# Mutating a nanobody against a Brevibacillus transcriptional regulator

The target is a transcriptional regulator from Brevibacillus, possibly just one domain of it. The binder is a 113-residue nanobody (VHH).

Target sequence: MSIIPQLLRILGLIFRRFVQTTIEVKEMFGLGKPRSRLGKWLDSSGKTQRWLVAEAKISEDTATRVCSDGTYIPGNATKKKILDVVRRIDPNLKHDDFWPM

Starting nanobody: EVQLVESGGGVVQPGGSLRLSCVASRIDFSDSDMAWYRQTPGNQRDWLATITSGSRPFYADSVKGRFTVSRDNAKNTVYLQMNSLRPEDTALYYCRDIISPYWGQGTLVTVSS

Predicted starting complex, target first:
């Protein structure tokens, strides 16, 4: 019984599926929630989610959610941490620029 | 310690133009966000413009459309191109790394007929 040809075939299928279908299809078709206003601001400013984590001192999970999920409203403490950091760049940024009523 | 040297100020007529320069040393300039401010006597420094480490500019409403901020990372220099100058633009102009507490001497701009 030859197990090596089966493994090579399986690896080829996994590699092709991994590269072509699961991650890129999700990104291509936008199957996630809408990008947040904060996430768009980071993109336009050239700042990263990693920068936000380091400077605002929020968790990576919180940073991912506030940037990737336009429907998520963080708590007031998190909003203040984020606003204090982005206002270093643009002091005119306000709460409602990111989290409108 | 950070050192900041602003230059390019002078006397100009209303409607004129000036280009300010700011040379920064002892910082990782390519990773720094730099900003311009101005100050008149008896007042706080007013923010005018920021240029991020990725060269993305931000402007105060009072100068948007008239001033342009730019940077040259090879020279550790940030610039402020000021067009359509008005008498109310008369001030001492400063640059700064936005996270640093240090200020330079500033460069004086006088807009007068």
């Amino acid at each position: 019984m030859s197990i090596i040809p089966q493994l090579l075939r399986i690896l080829g299928l996994i590699f092709r599926r991994f590269v072509q279908t699961t991650i890129e299809v999700k990104e291509m078709f936008g199957l996630g929630k809408p990008r947040s206003r904060l996430g768009k601001w980071l993109d336009s400013s050239g700042k990263t989610q990693r920068w936000l984590v380091a400077e605002a001192k929020i968790s990576e999970d919180t940073a991912t959610r506030v940037c990737s999920d336009g429907t998520y409203i963080p708590g007031n403490a998190t909003k203040k941490k984020i606003l204090d950091v982005v206002r270093r760049i643009d002091p005119n940024l306000k709460h409602d620029d990111f989290w409108p009523m | 310690e950070v050192q900041l040297v602003e230059s390019g100020g002078g006397v100009v007529q209303p409607g004129g133009s000036l280009r300010l320069s700011c040379v920064a040393s002892r910082i990782d300039f390519s990773d720094s966000d730099m900003a311009w401010y101005r100050q008149t006597p008896g007042n706080q420094r007013d923010w005018l413009a920021t240029i991020t480490s990725g060269s993305r500019p931000f402007y105060a409403d009072s100068v948007k459309g008239r001033f342009t901020v730019s940077r040259d990372n090879a020279k550790n220099t940030v610039y402020l191109q000021m067009n359509s100058l008005r008498p109310e633009d008369t001030a001492l102009y400063y640059c700064r790394d936005i996270i640093s507490p240090y200020w330079g001497q500033g460069t004086l701009v006088t807009v007068s007929s």

The site spans two stretches of the target, each running from a helix into a loop. One contributes W41, D43, S44, S45, G46 and K47, and the other R88, I89, D90, P91 and N92. Residues are numbered sequentially along each chain, without an antibody numbering scheme.

All structures and binding effects here are computed, not measured. Each variant is compared with the parent sequence, meaning the best design up to that point.

## T52->I

Can I order T52->I without worrying about losing binding? No, binding is predicted to drop sharply. In the parent sequence, T52 in the nanobody's CDR2 hydrogen-bonds to the backbone of target S45 and rests against I89. The variant has no reliable modelled pose. Isoleucine is larger and lacks the hydroxyl, so crowding or the missing bond could be responsible.

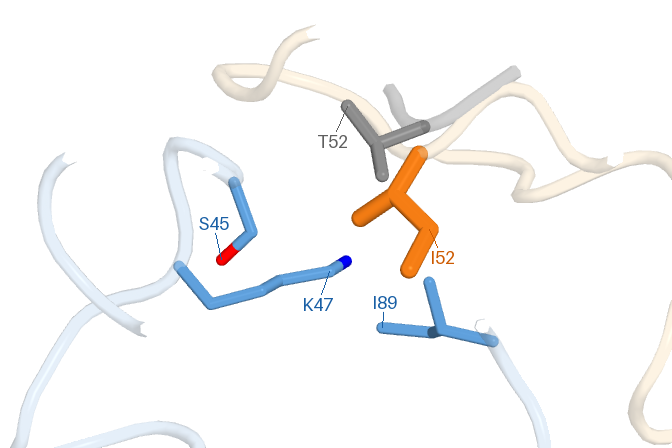
T52->I is overlaid on the parent pose near target S45, K47 and I89, with the old side chain gray, the new one orange and target residues blue. These views use one predicted model apiece and draw its polar contacts as dashes; the text goes by what most predictions agree on, which may be fewer bonds.

## T50->L

Is the T50->L variant worse at binding than the parent sequence? Yes, it is predicted to be far worse. T50, also in CDR2, both touches target I89 and hydrogen-bonds to its backbone. With leucine, the complex cannot be modelled with confidence. A greasy side chain might seem a good neighbor for isoleucine, but it cannot satisfy a polar backbone group.

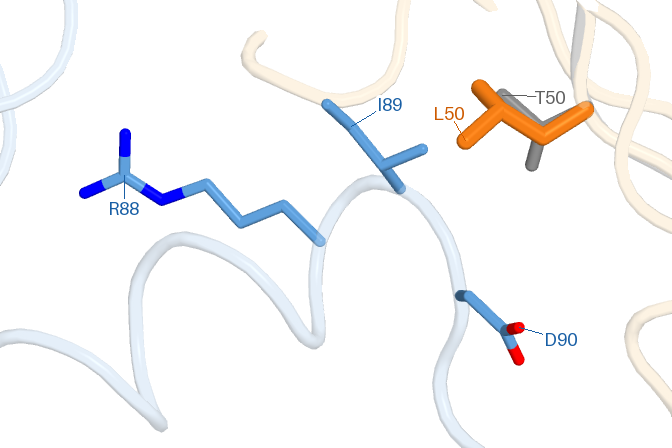
T50->L is overlaid on the parent pose beside target R88, I89 and D90.

## D33->N/I98->V

Does D33->N/I98->V weaken or strengthen association with the target? It is expected to weaken it greatly. The nanobody's D33, in CDR1, forms a salt bridge with target K47, while I98 in CDR3 lies against R88 and I89. Asparagine removes the charge, valine trims a carbon, and no dependable pose emerges. Charge loss is a plausible cause, but this pair cannot separate the two effects.

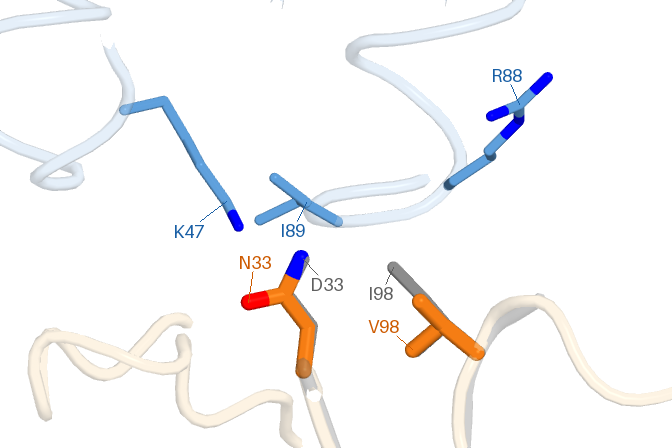
D33->N/I98->V is overlaid on the parent pose with target K47, R88 and I89.

## I98->D

Does I98->D enhance binding to the target? No, it greatly reduces predicted binding, and the nanobody's placement becomes uncertain. Aspartate could in principle pair with target R88. However, the original isoleucine makes nonpolar contact with R88 and I89, and a short, charged side chain is probably a poor substitute there.

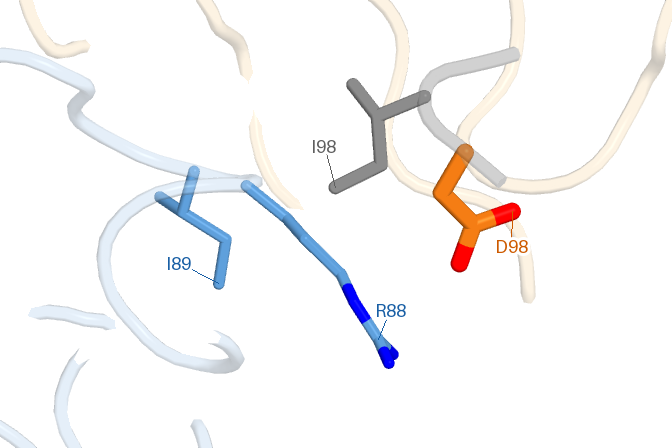
I98->D is overlaid on the parent pose next to target R88 and I89.

## F58->V

Can I order F58->V and expect to keep binding? No, a large loss is predicted. The ring of F58 in CDR2 touches target W41, S45, I89 and D90, linking both stretches of the site. Valine yields no trustworthy pose. It is still hydrophobic, but likely too short to span that space.

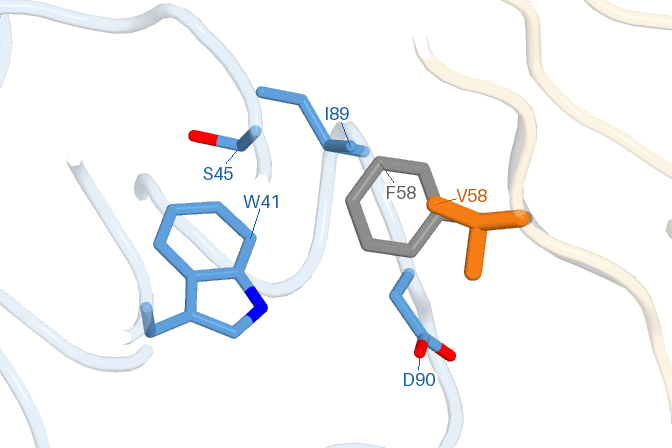
F58->V is overlaid on the parent pose among target W41, S45, I89 and D90.

## D33->L

Does the D33->L variant bind worse than the parent sequence? Yes, much worse in the prediction, with no well-defined complex. Leucine branches like aspartate but has no charge, so it cannot keep the salt bridge to target K47. This single mutation suggests that the nanobody depends on its acidic group here.

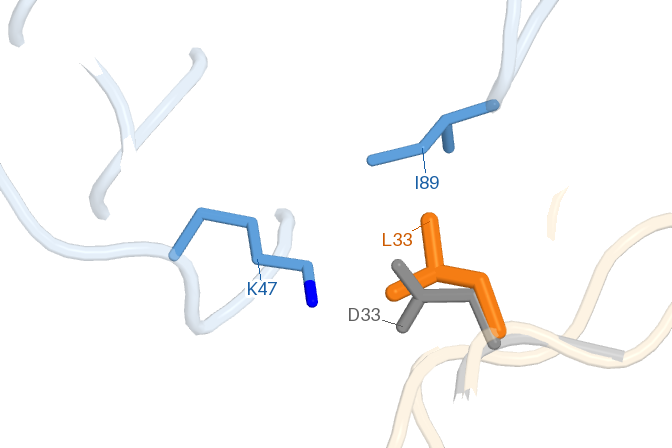
D33->L is overlaid on the parent pose near target K47 and I89.

## T50->K/F58->W

Does T50->K/F58->W weaken or strengthen the association? The prediction is a severe weakening, with the docking left unresolved. The nanobody's T50 bonds to the backbone of target I89, and F58 lies between I89, W41 and S45. Both replacements add bulk around I89, and lysine also brings a charge. Crowding is plausible, though neither mutation can be blamed individually.

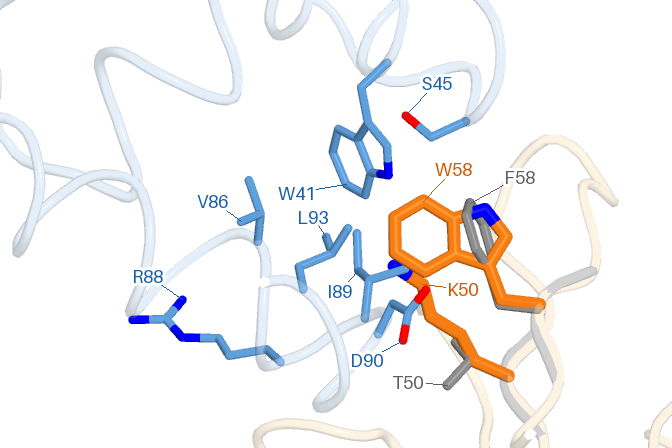
T50->K/F58->W is overlaid on the parent pose with target residues including W41, S45, I89 and D90.

## R56->Y

Does R56->Y enhance binding? Yes, predicted binding improves greatly. In CDR2, R56 hydrogen-bonds to the backbone of target D43 and S44 and touches S45. Tyrosine gives up those bonds and lies against S44, S45 and G46, while the nanobody's T52 gains contact with K47.

The target's small serines and glycine leave the end of this helix exposed, and a flat ring may cover it better than a flexible arginine does. This variant becomes the parent sequence.

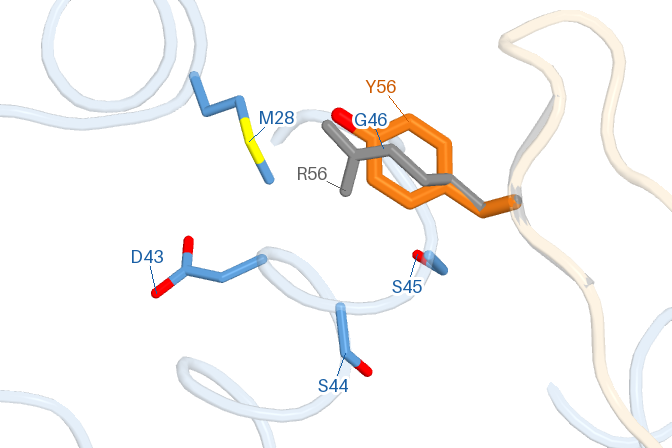
R56->Y is shown near target D43, S44, S45 and G46, with the old nanobody overlaid on the new pose.

## S53->E

Can I order S53->E without worrying about losing binding? Yes, predicted binding holds steady. S53 in CDR2 only grazes target K47, whereas glutamate forms a salt bridge with it. The added bridge brings no clear gain, perhaps because the nanobody's D33 already pairs with that lysine. The mutation is not carried forward from this variant.

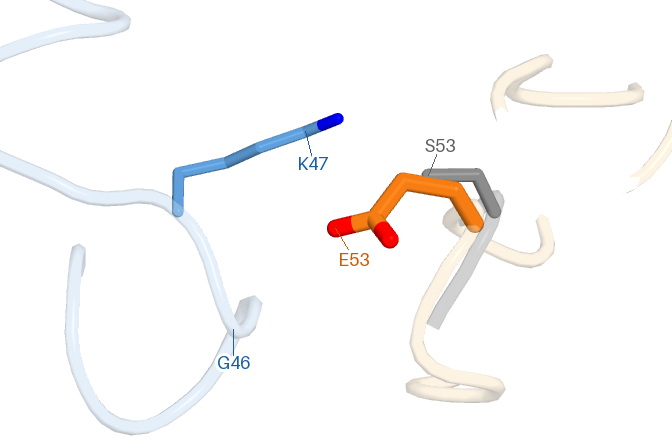
S53->E is shown beside target G46 and K47.

## D33->E/I99->F

Is D33->E/I99->F a worse binder than the parent sequence? Yes, it is predicted to be far worse, and no convincing pose is found. Glutamate keeps the charge that D33 offers target K47 but carries it farther out. Phenylalanine enlarges I99, a CDR3 residue that just brushes target R88. Either change could disturb the fit, and keeping the charge is not enough to protect this pair.

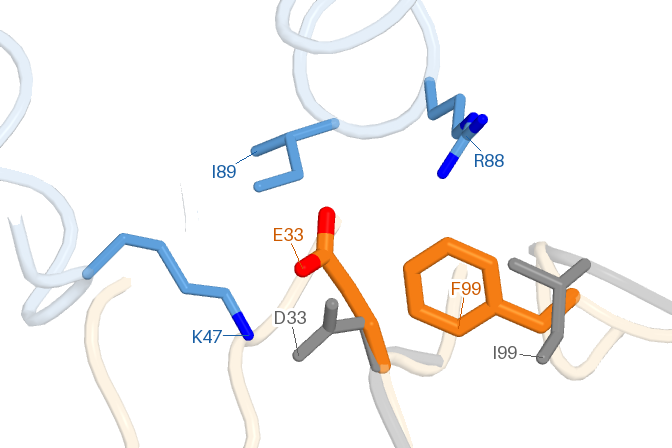
D33->E/I99->F is overlaid on the parent pose near target K47, R88 and I89.

## Y56->W/F58->V

Does Y56->W/F58->V weaken or strengthen the association? It weakens the modelled association substantially. Tryptophan covers target S44, S45 and G46, as tyrosine does. Valine, however, loses the phenylalanine's contacts with W41, S45 and I89 and touches only D90. Since F58->V alone is also predicted to be damaging, it is the likelier cause, and the effect of tryptophan remains unknown.

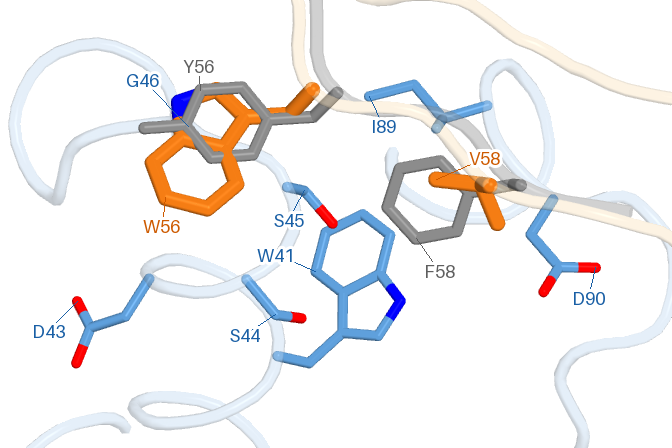
Y56->W/F58->V is shown with target residues including W41, S44, S45, G46, I89 and D90.

## Y56->R/F58->Y

Does Y56->R/F58->Y enhance binding? No, computed binding falls steeply and the pose becomes unreliable. Restoring arginine removes the ring over target S44, S45 and G46, undoing the earlier gain. Tyrosine at nanobody position 58 adds a hydroxyl to the ring that sits against W41, S45 and I89. That may cost something too, but it is not tested alone.

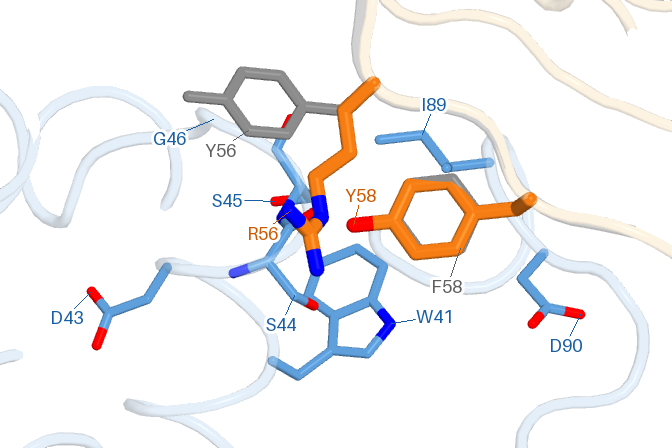
Y56->R/F58->Y is overlaid on the parent pose with target residues including W41, S44, S45, G46 and I89.

## S53->E/I98->V

Can I order S53->E/I98->V without risking binding? Yes, binding is predicted to improve. Glutamate again turns a glancing contact with target K47 into a salt bridge. Valine keeps the isoleucine's contact with R88 but no longer reaches I89, which the nanobody's D33 now touches.

S53->E alone makes little difference, so the gain seems to need valine, either on its own or together with glutamate. The smaller side chain may let the surfaces settle more closely. Both mutations join Y56 in the new parent sequence.

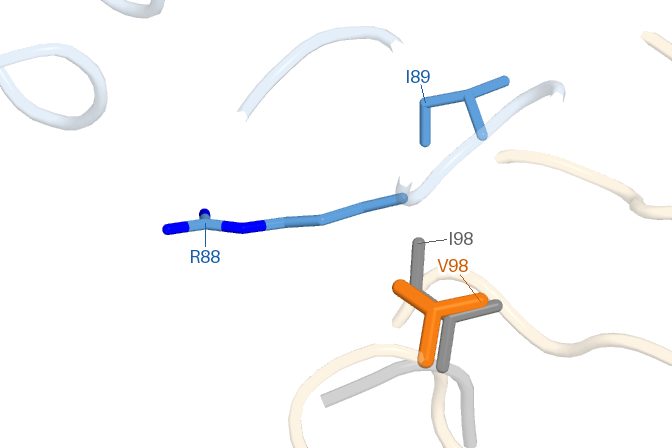
The I98->V mutation is shown beside target R88 and I89.

## D33->A

Is the D33->A variant worse at binding than the parent sequence? Yes, by a wide predicted margin, and its position on the target is uncertain. Alanine removes the carboxylate that pairs with target K47 and much of the side chain that touches I89. The nanobody's E53 is still available to the lysine but apparently cannot stand in for D33.

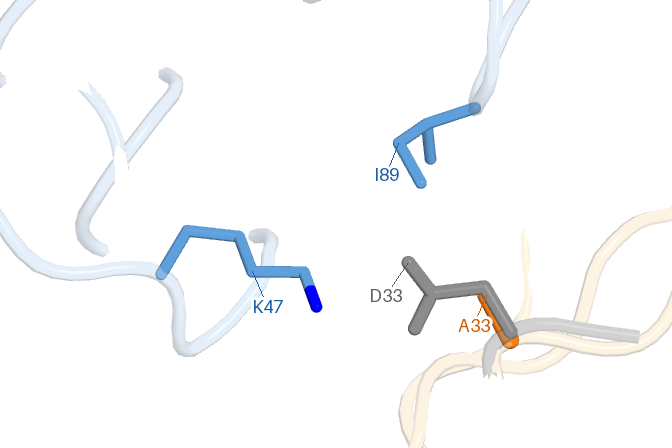
D33->A is overlaid on the parent pose near target K47 and I89.

## F58->L

Does F58->L weaken or strengthen the association? It does neither to any clear degree in the prediction. Leucine keeps the ring's contacts with target W41, S45 and I89, although the nanobody's D33 loses touch with I89. Leucine reaches farther than valine, which suggests that hydrophobic reach matters more here than aromaticity. The parent sequence keeps F58.

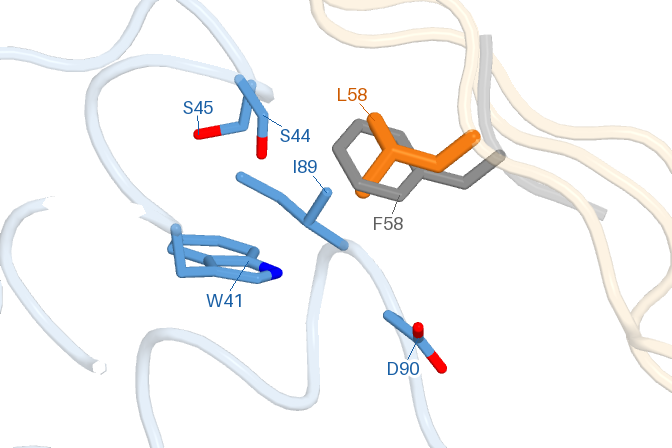
F58->L is shown among target W41, S44, S45, I89 and D90.

## Y56->L/F58->Y

Does Y56->L/F58->Y enhance binding? No, it is expected to reduce binding sharply. Leucine retains target S45 but loses S44 and G46. Tyrosine at nanobody position 58 touches I89 and D90, leaving W41 and S45. Elsewhere, T52 loses its hydrogen bond to S45 and its contact with K47, and framework residue W47 loses target D90. The loosening spreads across the interface and cannot be assigned to either mutation alone.

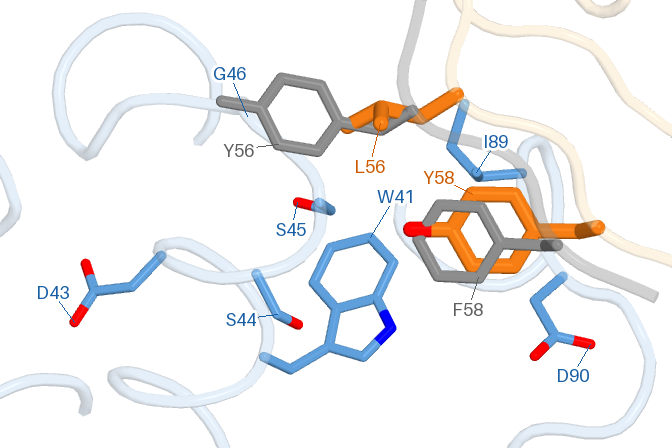
Y56->L/F58->Y is shown with target residues including W41, S44, S45, G46, I89 and D90.

## V98->W/I99->E

Can I order V98->W/I99->E and expect to keep binding? No, predicted binding drops heavily. In the parent sequence, both CDR3 residues rest against target R88. Tryptophan still touches it, but glutamate finds no stable partner despite the nearby positive charge, and the nanobody shifts on the target. Added bulk, lost nonpolar contact or both may be responsible.

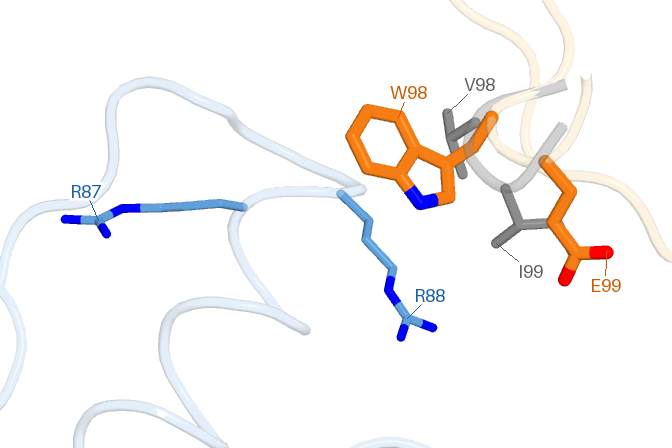
V98->W/I99->E is shown near target R87 and R88.

## D33->Q

Does the D33->Q variant bind worse than the parent sequence? Yes, it is computed to be much worse, with no credible docked arrangement. Glutamine can form hydrogen bonds, but it cannot make aspartate's salt bridge to target K47, and its extra length may fit poorly beside I89. Polarity alone appears insufficient.

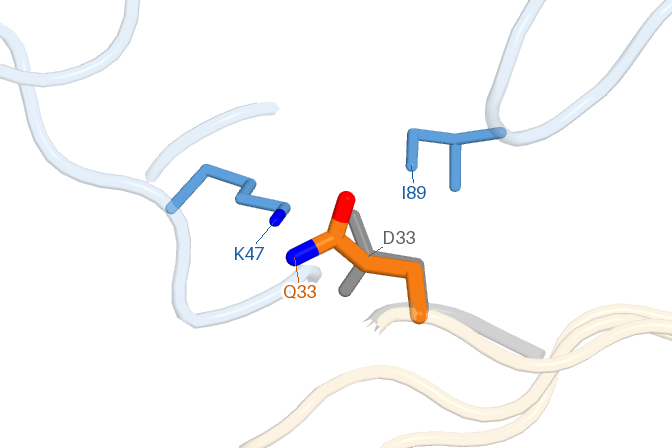
D33->Q is shown beside target K47 and I89.

## T52->K

Does T52->K weaken or strengthen the association? It is predicted to weaken it greatly, leaving the pose in doubt. Threonine bonds to the backbone of target S45 while fitting against K47 and I89. Lysine puts a long, positive side chain next to the target's own lysine. Together with the isoleucine result, this suggests a need for the small, hydroxyl-bearing residue.

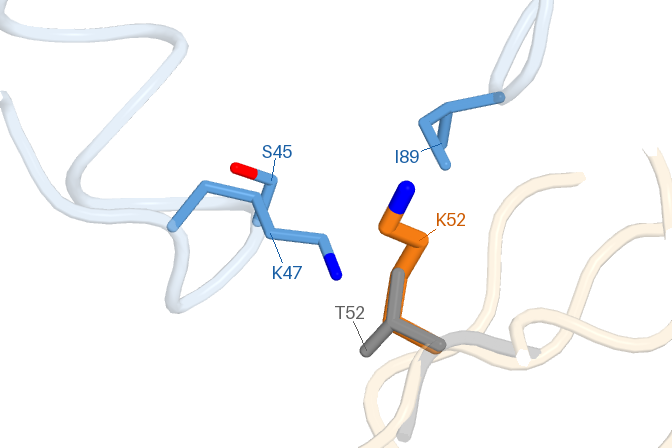
T52->K is overlaid on the parent pose near target S45, K47 and I89.

## The resulting design

The best design carries S53->E/R56->Y/I98->V. Its predicted binding is far better than that of the starting nanobody, and its interface is modelled with confidence.

Final nanobody: EVQLVESGGGVVQPGGSLRLSCVASRIDFSDSDMAWYRQTPGNQRDWLATITEGSYPFYADSVKGRFTVSRDNAKNTVYLQMNSLRPEDTALYYCRDVISPYWGQGTLVTVSS

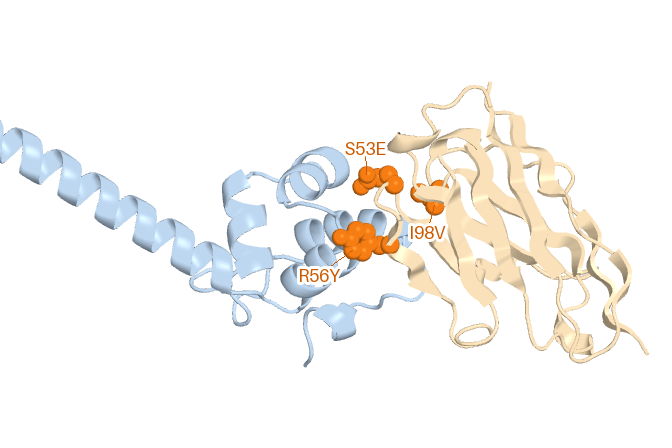
The final complex shows the target in pale blue and the nanobody in pale orange, with side chains that differ from the start as orange spheres.

## What this target wants from a binder

The predictions favor a short acid at nanobody position 33, paired with target K47. Every variant that replaces D33 fares far worse, including the single mutations to leucine, alanine and glutamine. E53 can share that lysine, but shows a benefit only alongside V98. Threonines at nanobody positions 50 and 52 supply hydrogen bonds to the backbone of target I89 and S45, respectively.

Around these polar contacts, the predictions favor well-fitted rings and hydrophobic side chains. Tyrosine at nanobody position 56 covers target S44, S45 and G46 and gives the largest gain. Position 58 suits phenylalanine or leucine, which reach target W41, S45 and I89. The nanobody's V98 and I99 rest against target R88, and its W47, never mutated here, lies against D90 and P91.

The predictions argue against removing the charge at nanobody position 33, swapping either threonine for a larger residue, or shrinking position 58 to valine. They also give no support to placing acids in CDR3 simply because target R88 is close by.